The target is a DUF2203 family protein from Chloroflexota: MERRQFTLDEANALVPWLEETFQRLANMRREQTDAQSRLDELLEHRGSNGSSSSNETMQQAQGNVDRLARLMEEGFQDILAEGIIVRDVATGLVDFPSQREGREVFLCWIRGEEPIDFWHETNRGFAHRQPL

The starting binder is a nanobody, numbered sequentially along its chain: QVQLVESGGGLVQAGGTLKLSCAASGSISGILIMAWYRQAPGKQRELVASITFFLLTDYADSVKGRFTISKDNAENTLYLRMNSLKPEDTAVYYCKAQKRGYPDEYDYWGQGTQVTVSS

Every structure and outcome here is a model's prediction about the interface, not a laboratory measurement.

Could mutating the binder's leucine 32 to tyrosine and arginine 100 to leucine boost its affinity for the target?

Prediction: Yes, it likely boosts binding. Leu32 in CDR1 rested against the target's Phe76; tyrosine keeps that contact, reaches Val89 and hydrogen-bonds to Glu73. Position 100 in CDR3 remains peripheral. Tyrosine's ring and hydroxyl plausibly suit this partly oily, partly acidic patch, though neither mutation is tested alone. Both enter the working design.

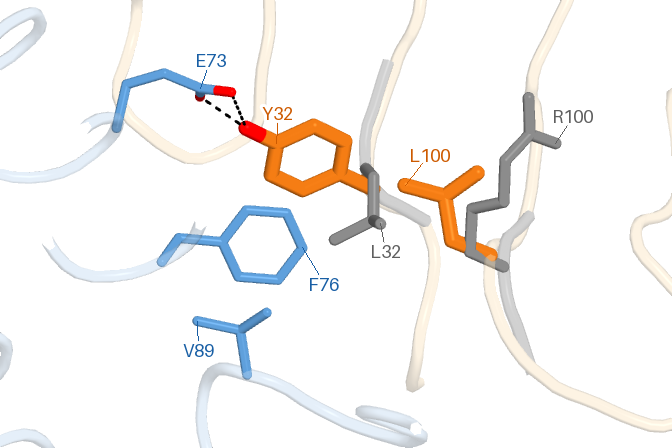
Leucine 32 to tyrosine and arginine 100 to leucine near the target's Glu73, Phe76 and Val89, with old side chains gray, new ones orange and target residues blue. Here and below, any dashes link polar atoms that lie close in one sampled model; the description keeps to bonds found in a majority of the models.

What is your best estimate: do phenylalanine 54 to leucine and glycine 101 to tryptophan strengthen, weaken or preserve binding?

Prediction: They weaken it greatly, by this estimate. Phe54 in CDR2 nestled among the target's Leu25, Arg29, Met72, Phe76 and Val89, while Gly101 in CDR3 skimmed residues 85 to 87. The candidate cannot be placed reliably, so a lost ring and added bulk are both suspects. Like every candidate that fares worse, it is dropped.

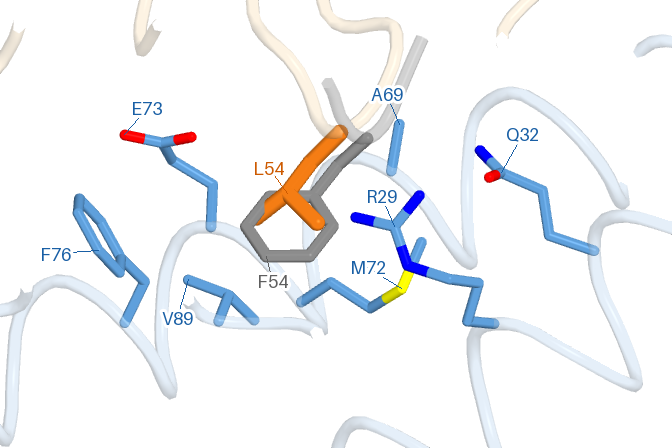
Phenylalanine 54 to leucine, with the target's Arg29, Met72, Phe76 and Val89.

Would leucine 55 to tyrosine and leucine 56 to valine be a step backward for this binder?

Prediction: Yes, binding worsens sharply. Both CDR2 positions keep their target partners, Gln32 for position 55 and Ala69 and Glu73 for position 56. The contacts do not explain the drop.

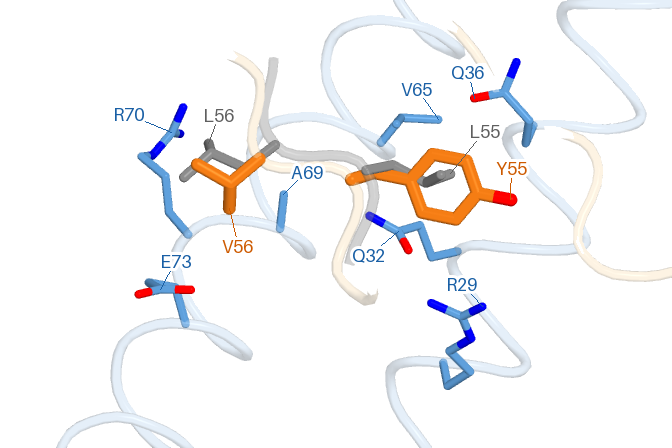
Leucine 55 to tyrosine and leucine 56 to valine, with the target's Gln32, Ala69 and Glu73.

What is your call on glycine 30 to asparagine and glutamine 98 to leucine: keep, cut or indifferent?

Prediction: Keep; binding improves. Gly30 in CDR1 only grazed the target, whereas asparagine's amide hydrogen-bonds to the backbone of its Arg87 and lies against Asp88. Position 98 makes no lasting contact either way. The binder's Thr52 also gains a hydrogen bond to the target's Glu73, and its Tyr102 reaches Asp95 and His120. Both mutations join the working design, with credit unresolved.

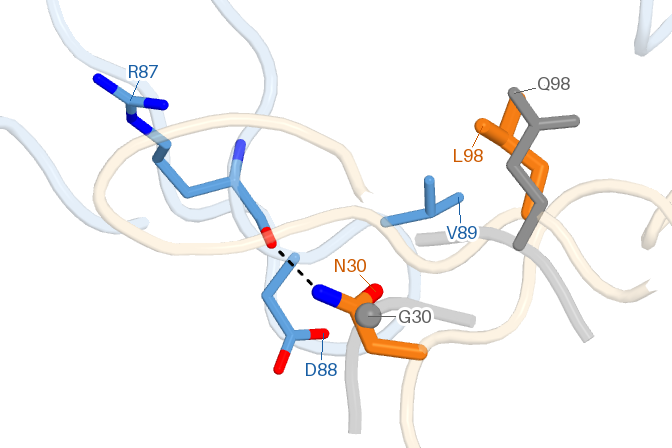
Glycine 30 to asparagine and glutamine 98 to leucine, with the target's Arg87, Asp88 and Val89.

Could tyrosine 32 to lysine and phenylalanine 53 to glutamate raise affinity?

Prediction: No, they likely reduce it severely. Lys32 forms a salt bridge with the target's Glu73, and Glu53 in CDR2 forms one with Arg29, where phenylalanine had packed. However, the binder's Asn30 and Thr52 lose their hydrogen bonds. Pairing charges may not repay the cost of stripping water from them and removing two rings.

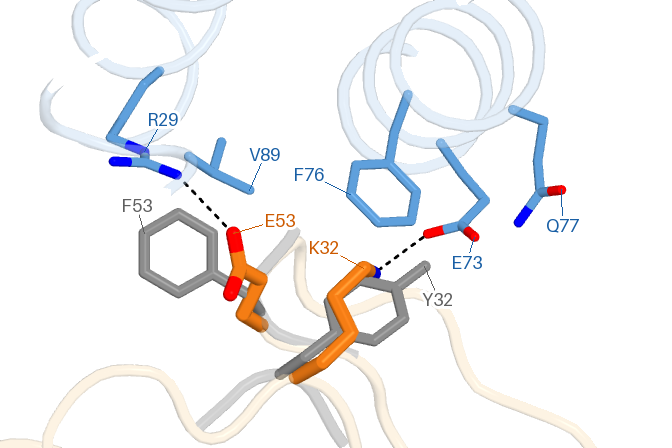
Tyrosine 32 to lysine and phenylalanine 53 to glutamate, with the target's Arg29, Glu73 and Phe76.

Do you expect tyrosine 32 to histidine and aspartate 104 to glutamate to strengthen, weaken or preserve binding?

Prediction: They weaken it greatly. Histidine still meets the target's Phe76 but loses the Glu73 hydrogen bond, perhaps because it is shorter. Position 104 in CDR3 gives up its faint contact with the target's Arg87, as the binder's Asn30 and Pro103 lose their bonds to that residue.

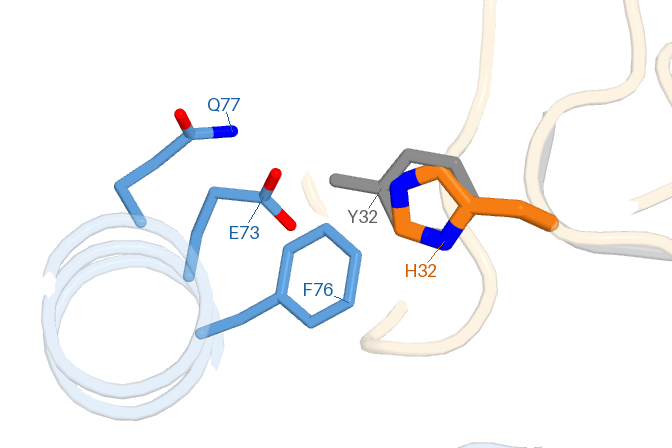
Tyrosine 32 to histidine, with the target's Glu73, Phe76 and Gln77.

Would leucine 56 to valine and proline 103 to methionine be a step backward?

Prediction: Yes, binding falls steeply. Val56 touches the target's Ala69 in place of Arg70. Met103 in CDR3 reaches the target's Asn123 but lacks proline's backbone hydrogen bond to Arg87, and the binder's Tyr102 loses its bond to Asp95. Proline's rigidity may hold this loop in position, although Val56 has appeared in a poor candidate before.

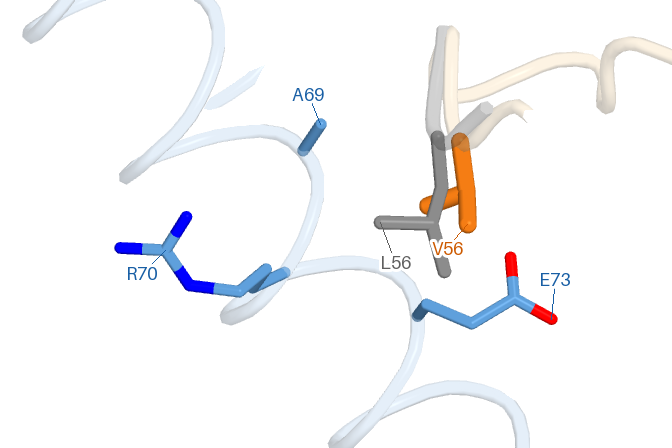
Leucine 56 to valine, with the target's Ala69, Arg70 and Glu73.

Keep, cut or indifferent: threonine 52 to lysine with leucine 55 to methionine?

Prediction: Cut; binding worsens. In CDR2, Lys52 turns threonine's hydrogen bond with the target's Glu73 into a salt bridge, and Met55 keeps leucine's contact with Gln32. The binder's Phe54 slips off Glu73, suggesting that a long lysine may disturb its neighbors.

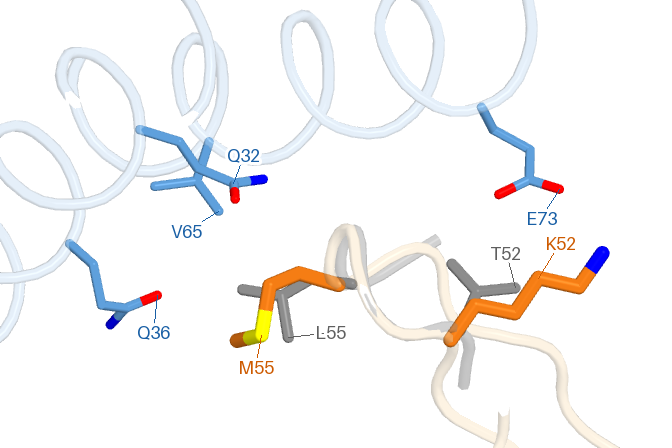
Threonine 52 to lysine and leucine 55 to methionine, with the target's Gln32 and Glu73.

Could asparagine 30 to aspartate and leucine 56 to arginine tighten binding?

Prediction: No, they likely loosen it considerably. Asp30 loses the hydrogen bond to the backbone of the target's Arg87; a carboxylate cannot donate one, and Asp88 may repel it. Arg56 keeps contact with the target's Glu73, without a salt bridge, and leaves the like-charged Arg70.

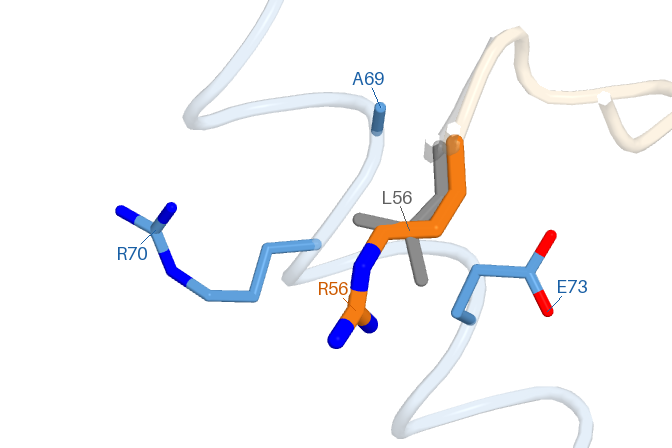
Leucine 56 to arginine, with the target's Ala69, Arg70 and Glu73.

By your estimate, do tyrosine 32 to lysine and leucine 56 to phenylalanine strengthen, weaken or preserve binding?

Prediction: They weaken it by a wide margin. This time Lys32 makes no bond to the target's Glu73 and only brushes Phe76. Phe56 adds Ala69 to leucine's contacts, but the binder's Phe54 loses the target's Arg29 and Glu73. Extra packing at one position evidently need not help the whole.

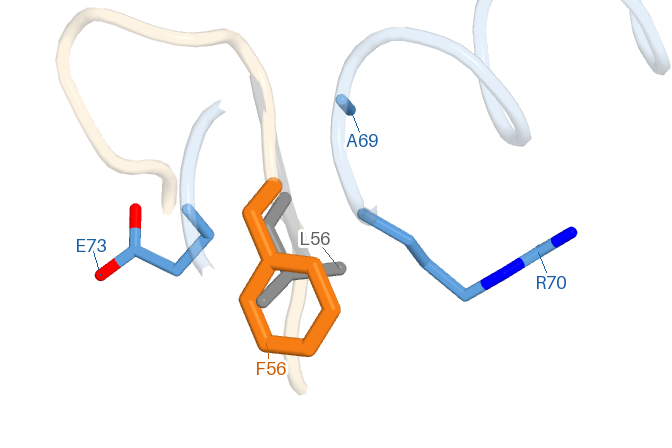
Leucine 56 to phenylalanine, with the target's Ala69, Arg70 and Glu73.

Would asparagine 30 to glutamine and tyrosine 32 to methionine set the binder back?

Prediction: Yes, binding worsens. The longer Gln30 hydrogen-bonds to the target's Asp88 instead of the Arg87 backbone. Met32 covers the target's Phe76 and Val89 but has no hydroxyl for Glu73. The binder's Tyr102 also loses the target's Asp95, so several polar anchors go together.

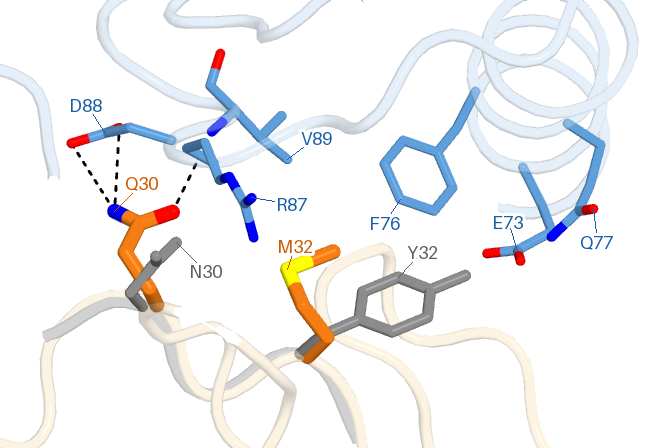
Asparagine 30 to glutamine and tyrosine 32 to methionine, with the target's Glu73, Phe76, Arg87 and Asp88.

How would you call phenylalanine 54 to isoleucine with tyrosine 102 to asparagine: keep, cut or indifferent?

Prediction: Cut; binding worsens drastically. Phe54 touched the target's Arg29, Met72, Glu73, Phe76 and Val89, while Tyr102 in CDR3 spanned Arg87, Asp95, His120 and Gly125. With both rings gone, no dependable binding arrangement emerges. Smaller side chains probably cannot cover these surfaces, but the blame cannot be divided.

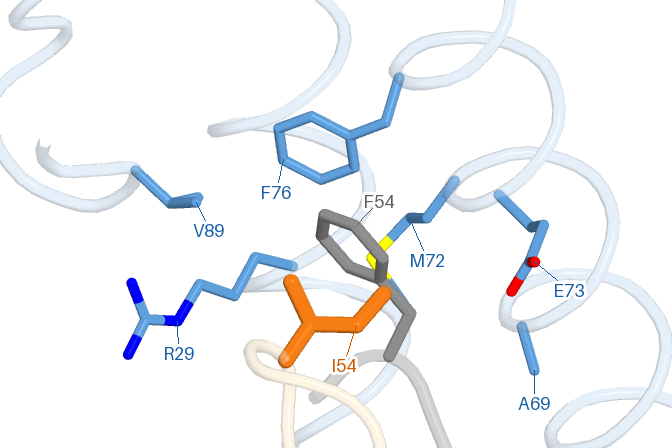
Phenylalanine 54 to isoleucine, with the target's Arg29, Met72, Phe76 and Val89.

Could phenylalanine 53 to tyrosine and phenylalanine 54 to tryptophan boost affinity?

Prediction: No, they likely reduce it. Both positions keep their contacts, while Tyr53 adds a backbone hydrogen bond to the target's Arg29 and Trp54 reaches Leu25. Yet the binder's Asn30 and Thr52 lose their hydrogen bonds, so the larger rings may nudge the loops out of position.

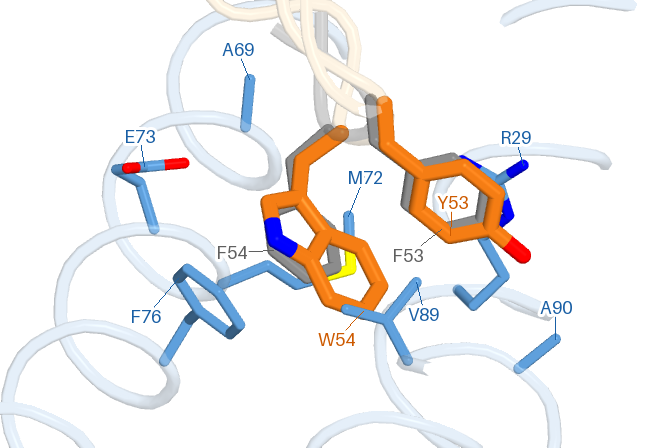
Phenylalanine 53 to tyrosine and phenylalanine 54 to tryptophan, with the target's Arg29, Met72, Phe76 and Val89.

Would you estimate that glycine 101 to glutamate and tyrosine 102 to glutamine strengthen, weaken or preserve binding?

Prediction: They weaken it, by this estimate. Glu101 retains glycine's backbone bond to the target's Arg87, adding a salt bridge with Arg3 and packing against Ile85. Gln102 bonds to the Arg87 backbone but abandons Asp95, His120 and Gly125, and the binder's Asn30 disengages. The losses appear to outweigh the gains.

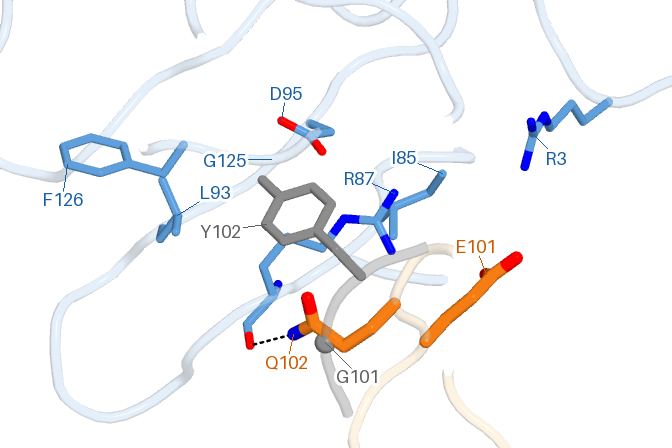
Glycine 101 to glutamate and tyrosine 102 to glutamine, with the target's Arg3, Ile85, Arg87 and Asp95.

Would threonine 52 to valine and glycine 101 to leucine be a step backward?

Prediction: Yes, binding worsens dramatically, and the modelled placement becomes unreliable. Valine resembles threonine in shape but lacks the hydroxyl to bond with the target's Glu73. Leucine adds bulk where glycine's backbone bonded to the target's Arg87. Either could be responsible, though Glu101 showed that a side chain can fit there.

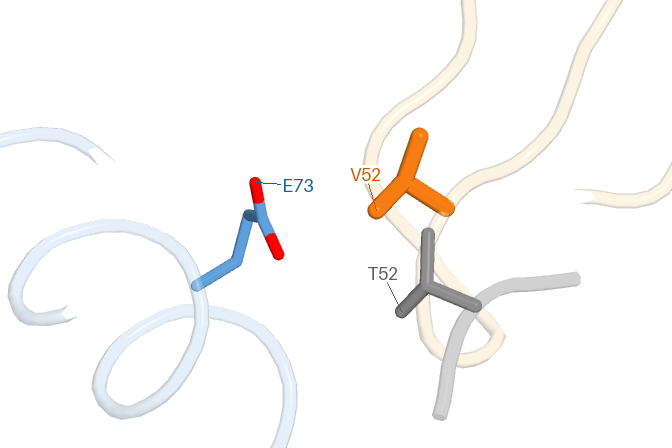
Threonine 52 to valine, with the target's Glu73.

What is your call on phenylalanine 53 to leucine and glutamate 105 to proline: keep, cut or indifferent?

Prediction: Keep; binding improves. Leu53 preserves the contacts with the target's Arg29 and Val89, so a ring seems unnecessary. Position 105 makes no stable contact before or after, though proline may stiffen CDR3. The binder's Tyr32 and Thr52 now pack against the target's Glu73, and its Tyr102 hydrogen-bonds to His120. The pair enters the working design, with neither mutation isolated.

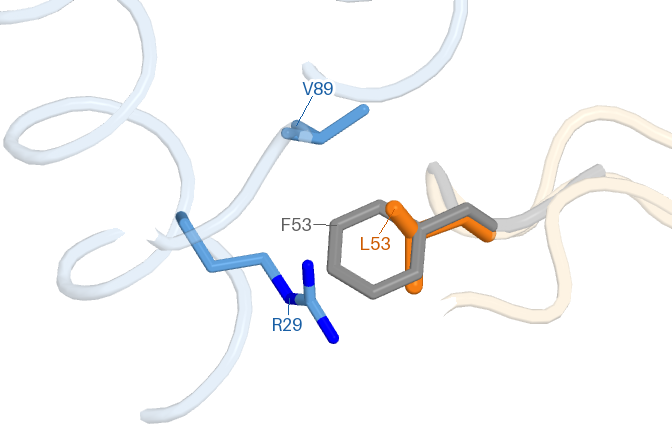
Phenylalanine 53 to leucine, with the target's Arg29 and Val89.

Could tyrosine 32 to threonine and leucine 56 to arginine improve affinity?

Prediction: No, they likely reduce it heavily. Tyr32 hydrogen-bonded to the target's Glu73 and Gln77 and lay against Phe76; threonine, presumably too short, holds none of them. Arg56 merely skims the target's Ala69, Arg70 and Glu73, where leucine packed.

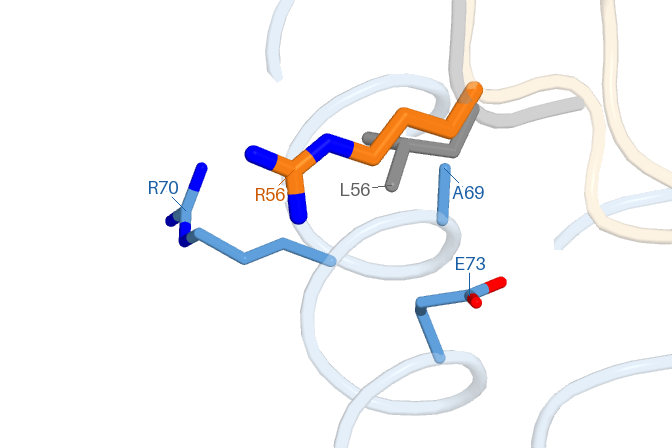
Leucine 56 to arginine, with the target's Ala69, Arg70 and Glu73.

What is your estimate for tyrosine 32 to phenylalanine and aspartate 104 to tyrosine: stronger, weaker or preserved binding?

Prediction: Weaker, by this estimate. Phe32 stays against the target's Phe76 but cannot hydrogen-bond to Glu73 or Gln77, and the binder's Thr52 loses Glu73 too. Position 104 remains marginal beside the target's Arg87. The missing hydroxyl is the likelier cause, though it is not tested alone.

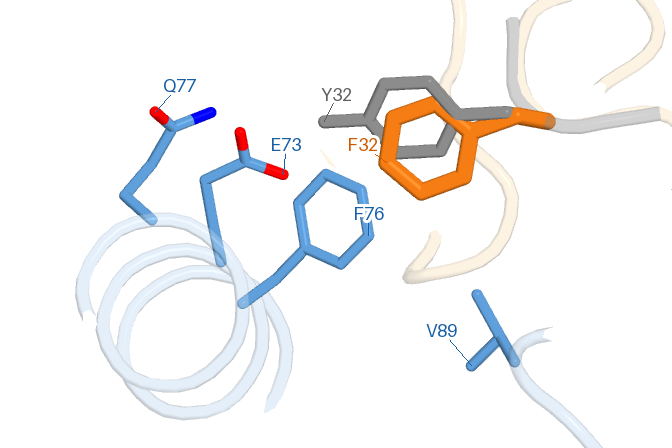
Tyrosine 32 to phenylalanine, with the target's Glu73, Phe76, Gln77 and Val89.

The best design overall carries Asn30, Tyr32, Leu53, Leu98, Leu100 and Pro105. It is predicted to bind far better than the start, with a confidently modelled interface: QVQLVESGGGLVQAGGTLKLSCAASGSISNIYIMAWYRQAPGKQRELVASITLFLLTDYADSVKGRFTISKDNAENTLYLRMNSLKPEDTAVYYCKALKLGYPDPYDYWGQGTQVTVSS

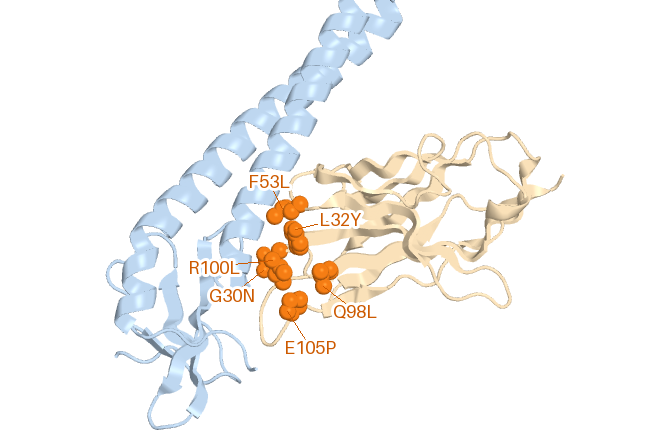
The whole final complex, with the target pale blue, the binder pale orange and side chains that differ from the start as orange spheres.

Against the target's helices, the predictions favor a tyrosine at binder position 32, its ring on Phe76 and its hydroxyl reaching Glu73 and Gln77. In CDR2 they favor a small hydrogen-bond donor at 52 for the target's Glu73, phenylalanine at 54 against Met72, Phe76 and Val89, and leucines at 53, 55 and 56 to cover Arg29, Gln32 and the stretch around Arg70.

Around the target's Arg87, they favor the binder's Asn30 as a short neutral donor, with Gly101 and Pro103 supplying backbone hydrogen bonds. The binder's Tyr102 extends the interface to the target's Asp95 and His120.

Because mutations came in pairs, these preferences are inferences. The predictions disfavor removing the rings at binder positions 32, 54 and 102, losing the hydroxyl at 32 or 52, replacing Leu56, or putting bulky hydrophobic residues at 101. They also disfavor trading this fit for charge pairs, since every candidate whose mutations formed a new salt bridge fared worse.